# Reading a minibinder's interface with an HTH iclR-type domain

The target is an HTH iclR-type domain-containing protein from Rhodobacterales: MSEGRNVSPLTQQRAFQTIKVVARAMLAGEGALTYSELAKRLGMSKVNGQGLSSYLNLAATLCAEHDLPNVSVMVVSKDSLDRNQPMPSEGSFSDGFYAATGLTKADIPAEQDRVRSFDWRSVRSLNLE

The starting design is a 94-residue minibinder: MVVDKEALKIGKKIVKKLADMGLKKKIKELAKELKKLKDDPGKAQQIFKKVIKKLLPDDKKIQKVLDNPDAIGDLLEGFLQAAKEFEEEEKKKQ

At the start, binder residues 39–42 meet target Y35, S36, K78 and S89, while binder helix 5 rests on the target loop carrying N48 and Q50. Below, residues belong to the binder unless marked as the target's. Nothing was measured at the bench: all structures and effects on binding are a model's predictions.

## Helix 5 and the nearby loops

Q: What does D70Y/D74E do to the starting design?

A: Predicted binding is greatly improved, and both mutations are kept. Each aspartate only grazed the target. In a shifted pose, loop residue Y70 lies against target R5, V7, N57 and L58 and hydrogen-bonds to target T61. On helix 5, E74 bonds to target T11 and Y55. Longer reach probably helps, though neither mutation is tested alone.

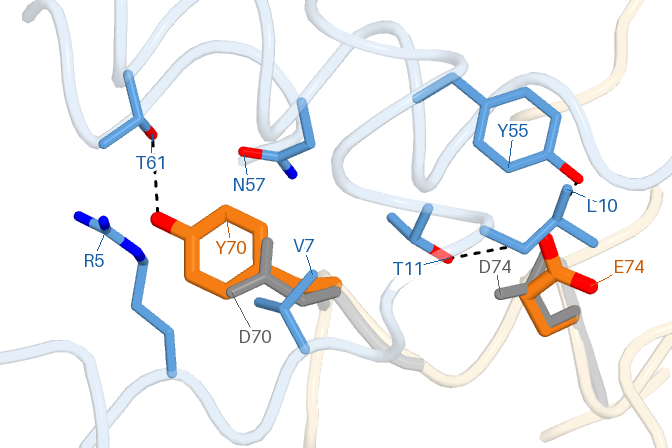
D70Y/D74E near target V7, T11, Y55 and T61, with the old binder laid onto the new pose, old side chains gray, new ones orange and target residues blue. Here and below, any dashes link polar atoms that lie close in one sampled model; the description keeps to bonds found in a majority of the models.

Q: How does I72Q, on helix 5, compare with the best design so far?

A: It is predicted to be harmless, but brings no clear gain and is not kept. Either side chain only brushes the surface around target S54, which may explain the indifference.

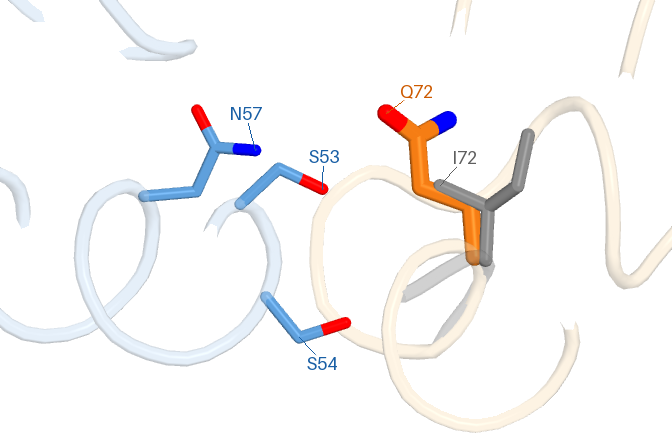
I72Q beside target S53, S54 and N57.

Q: What follows from K38R/E74Y?

A: Predicted affinity is much lower. Y74 still bonds to target T11, but loses the hydrogen bond to target Y55 and the contact with target L10. In the loop, R38 gives up lysine's packing against target N48. Either change could be responsible.

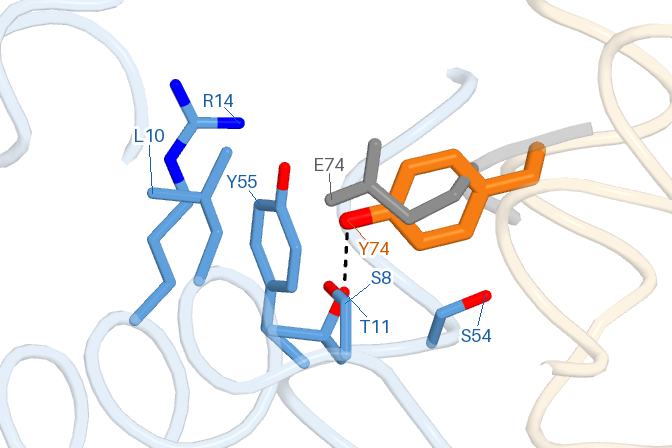
E74Y among target L10, T11, S54 and Y55.

Q: How does the candidate D39A/K49L fare?

A: It is predicted to be very damaging. Alanine loses D39's contacts with target S77 and K78, including a hydrogen bond to the latter's backbone. K49, on helix 3, hardly reached the target, so the loop mutation is the likelier cause, even though it removes a like charge near target D79.

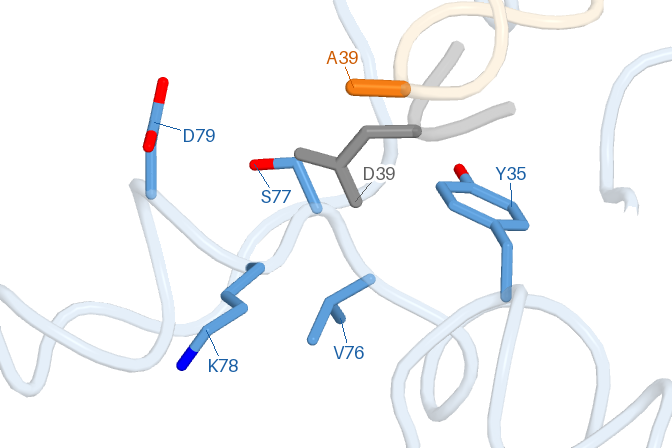
D39A near target S77, K78 and D79.

Q: What about Y70T/A71M, just before helix 5?

A: Predicted binding is sharply reduced. Of the broad surface that tyrosine covered, the small threonine reaches only target L58. Position 71 stays marginal, which points to the missing ring.

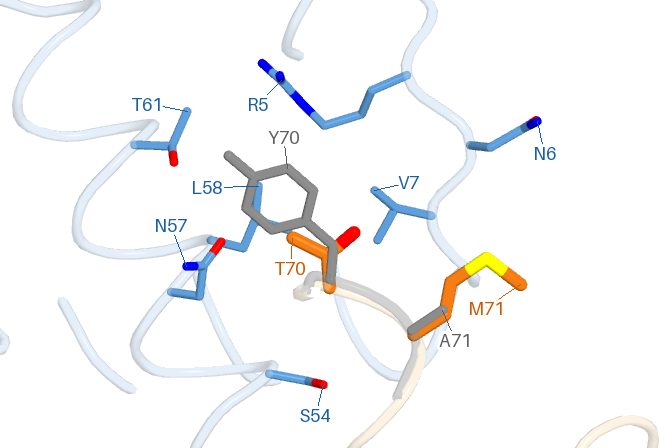
Y70T/A71M facing target R5, V7, L58 and T61.

## Around the target's 43–51 loop

Q: What is the effect of M1S/V2E/K35R/E77N?

A: The set is predicted to stabilize the complex, and all four mutations carry forward. E2 adds hydrogen bonds that valine's side chain cannot make, to target N48 and the backbone of target S45. S1 makes little contact, R35 retains a backbone bond to target Q50, and N77 retains the bond to target G51. Elsewhere, E74 gains a salt bridge with target R14. E2 is a plausible contributor, but its share is unknown.

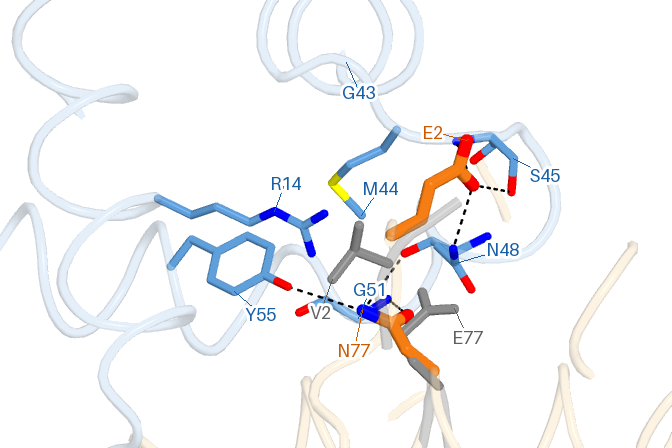
E77N and V2E with target R14, S45, N48 and G51.

Q: Does L80I, on helix 5, make a difference?

A: Predicted affinity is higher, making this the best design so far. Leucine leaned on polar target Q50, whereas isoleucine meets target V47, probably a better hydrophobic match. P41 and Q45 also settle against target S53, although E74's salt bridge is lost.

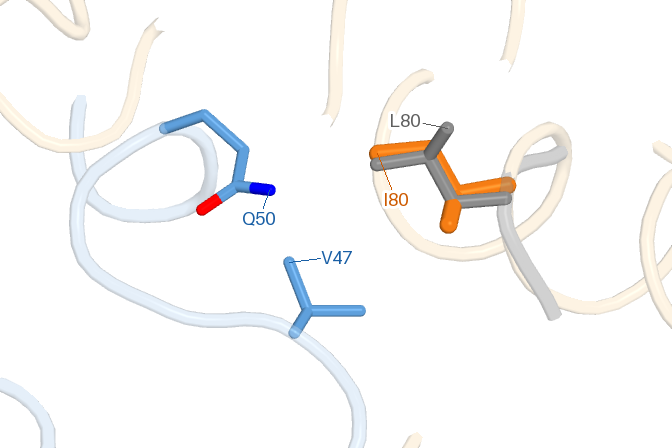
L80I beside target V47 and Q50.

Q: What happens with R35Q/D39Y/Q46K/G73Q?

A: The combination is predicted to be very harmful. The model cannot place this binder reliably, so its new contacts are unknown. Previously, D39 bonded to target K78, and the backbones of R35 and G73 to target Q50 and S54, respectively. A side chain at 73 may crowd that close approach.

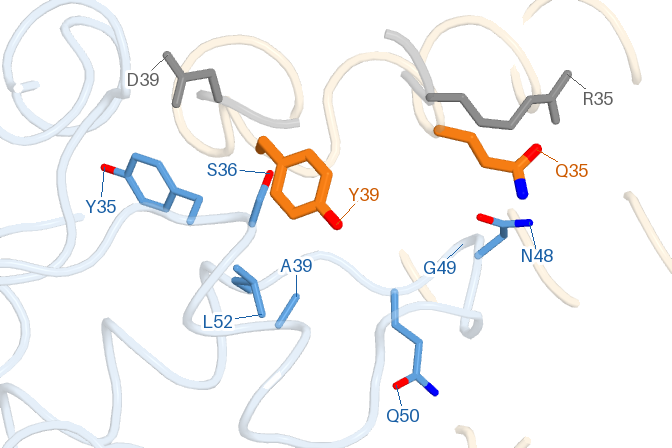
D39Y and R35Q with target Y35, S36 and Q50.

Q: Where does E2M/K38S/Q45L/Q46I land?

A: Predicted binding is reduced. M2 loses the hydrogen bonds to target S45 and K46, and S38 no longer rests on target N48. On helix 3, L45 touches target S53 without bonding to it. New contact between I46 and target S94 apparently does not compensate.

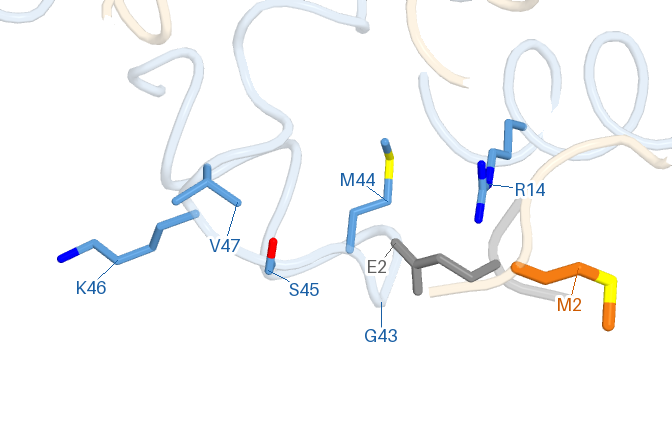
E2M near target R14, S45 and K46.

## Helix 3, the binder's loops and its N-terminus

Q: How does D40Q/A44S/N68Q/Q81D compare?

A: It is predicted to destabilize the complex severely. Q40 loses aspartate's hydrogen bonds to target S89 and G91, and Q68 lets go of target R5. S44 still touches target Q50, and D81 gains a salt bridge with target K46. The shorter originals at 40 and 68 may fit their partners better.

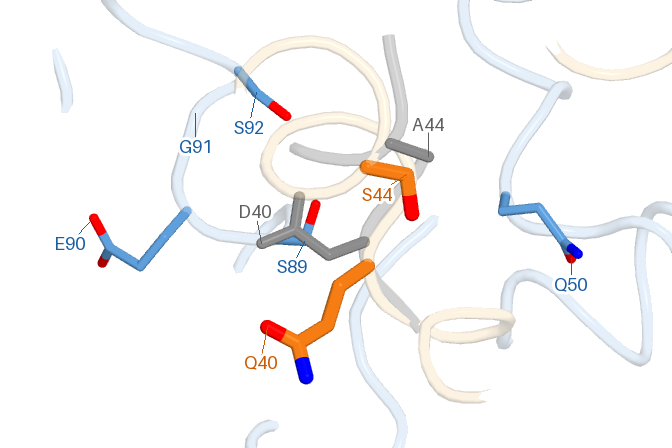
D40Q and A44S with target Q50, S89 and G91.

Q: What does E2P/R35L/Y70F/A71V do?

A: Predicted affinity is lower. F70 preserves most of the ring's packing but lacks the hydroxyl that bonded to target T61. P2 loses the bonds to target S45 and K46, and L35 the one to target Q50. These losses seem to outweigh new backbone bonds to target S54.

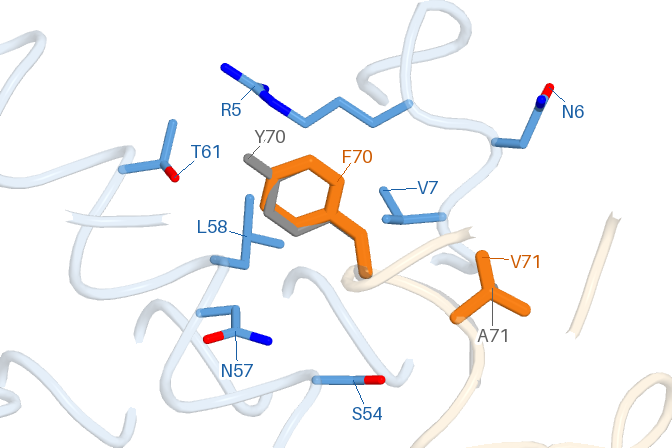
Y70F/A71V near target V7, S54 and T61.

Q: And S1D/D40G?

A: This pair is predicted to be highly damaging. D1 picks up contact with target K46, but G40 has no side chain to bond with target S89 and G91. Glycine may also loosen the loop.

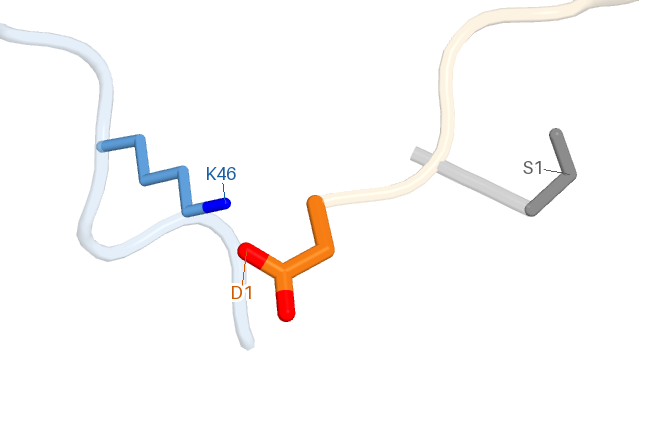
S1D beside target K46, with the old binder laid onto the new pose.

Q: What comes of Q46R/P69Q?

A: Predicted binding is reduced. R46 remains peripheral, and Q69 adds a hydrogen bond to target N57. However, neighbouring Y70 stops packing against target T61, and helix 3 loses packing against target S53. Proline's rigidity may help position the loop.

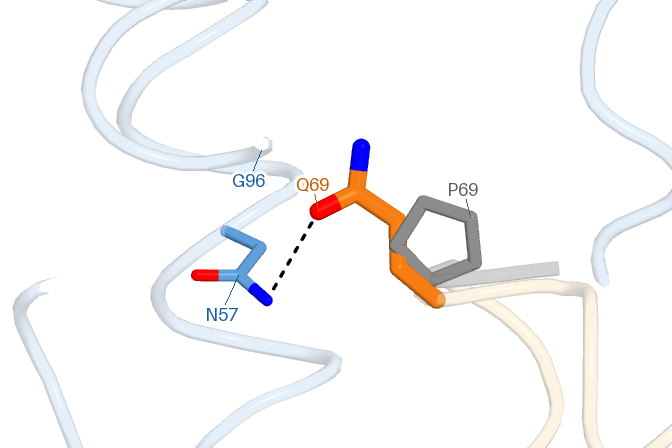
P69Q with target N57 and G96.

Q: How does V3W, near the N-terminus, fare?

A: It is predicted to be harmful. Valine only skimmed target L10, while tryptophan covers target P9 and L10. Yet E74 loses its bond to target Y55, and helix 3 its packing against target S53, suggesting that the bulk disturbs the wider fit.

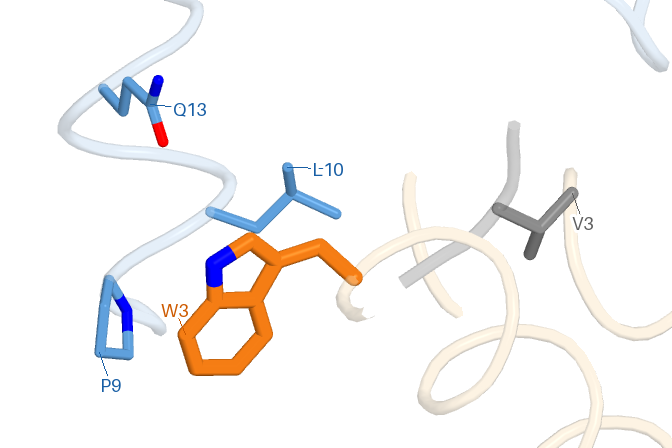
V3W by target P9, L10 and Q13, with the old binder laid onto the new pose.

Q: What does Q45F do on helix 3?

A: The mutation is predicted to destabilize the complex. Glutamine both touched and hydrogen-bonded to target S53, whereas phenylalanine lies against target G96. An amide probably suits that serine better than a nonpolar group does.

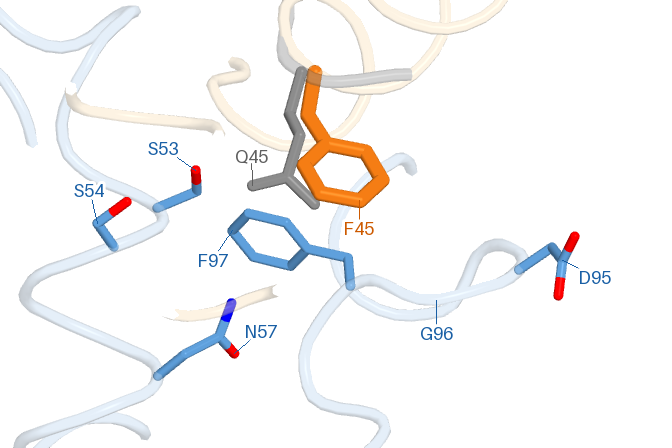
Q45F near target S53 and G96.

Q: What is the result of D40R/K43I/N68E/G73L?

A: Predicted affinity is far lower. No dependable model of the complex emerges, so new contacts cannot explain the result. The candidate replaces D40, N68 and G73, which all made hydrogen bonds to the target, along with the peripheral K43. Charge reversal at 40 and bulk at 73 are both suspects.

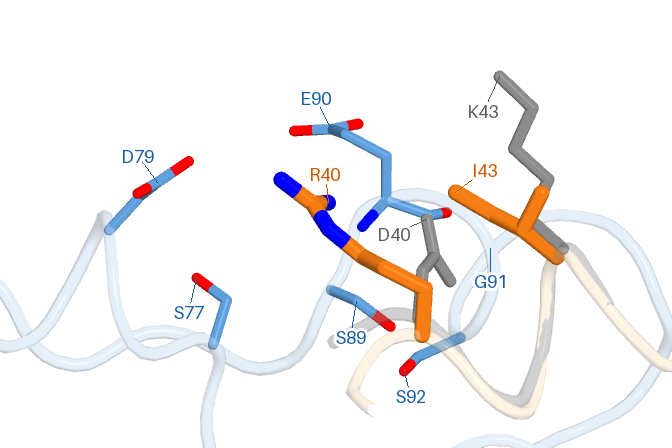
D40R/K43I near target D79, S89 and G91, with the variant laid onto the earlier design's pose.

Q: How does E2V/Y70D turn out?

A: Predicted binding is greatly reduced. Both positions return to their starting residues. D70 touches target V7 and bonds to target S54 and N57, but covers much less than the ring did. V2 forfeits the bonds to target S45 and K46. Both losses probably count.

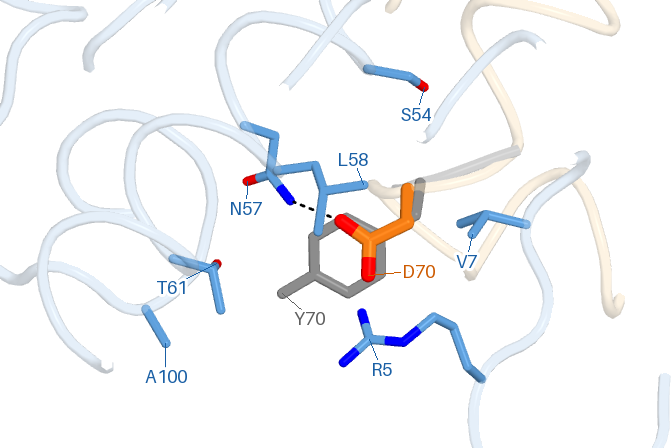
Y70D among target V7, S54, N57 and T61.

Q: What does R35D/P41A/K49R/P69I change?

A: It is predicted to be damaging. On helix 3, A41 retains contact with target Y35 and Q50 but loses target L52 and S53. D35 bonds to target Q50, I69 shifts its backbone bond from target S54 to N57, and R49 makes no lasting contact. Losing either proline may alter the local shape, but no cause is isolated.

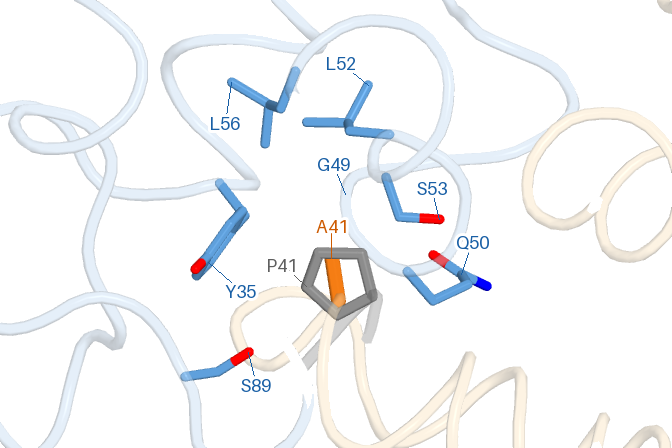
P41A with target Y35, Q50, L52 and S53.

## The whole interface

The best design overall carries M1S/V2E/K35R/D70Y/D74E/E77N/L80I. Its interface is confidently modelled, and its predicted affinity is much higher than the starting design's.

Its sequence is: SEVDKEALKIGKKIVKKLADMGLKKKIKELAKELRKLKDDPGKAQQIFKKVIKKLLPDDKKIQKVLDNPYAIGELLNGFIQAAKEFEEEEKKKQ

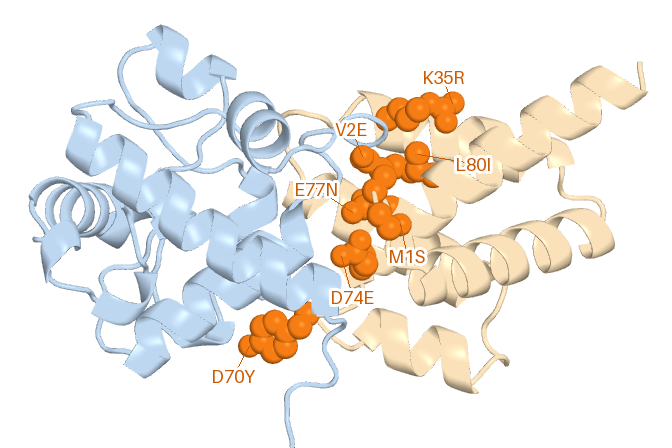
The final complex, with the target pale blue, the binder pale orange and side chains that differ from the start as orange spheres.

The predictions favor tyrosine at 70, spanning target R5, V7, N57 and L58 and bonding to target T61, together with glutamate at 74 for target T11 and Y55. Along the target's 43–51 loop, they favor isoleucine at 80 and hydrogen-bonding side chains such as E2 and N77. Around helix 3, they favor keeping the short acids D39 and D40, the ring of P41 and the amide of Q45. Of these preferences, only I80 and Q45 rest on single mutations; the others are inferred from combinations.

The predictions disfavor small residues at 70 and large aromatics at 3 and 45, and possibly at 74. Candidates replacing N68, P69 or G73 also fare worse, always alongside other mutations. An extra local contact appears to be worth little when it costs the existing fit elsewhere.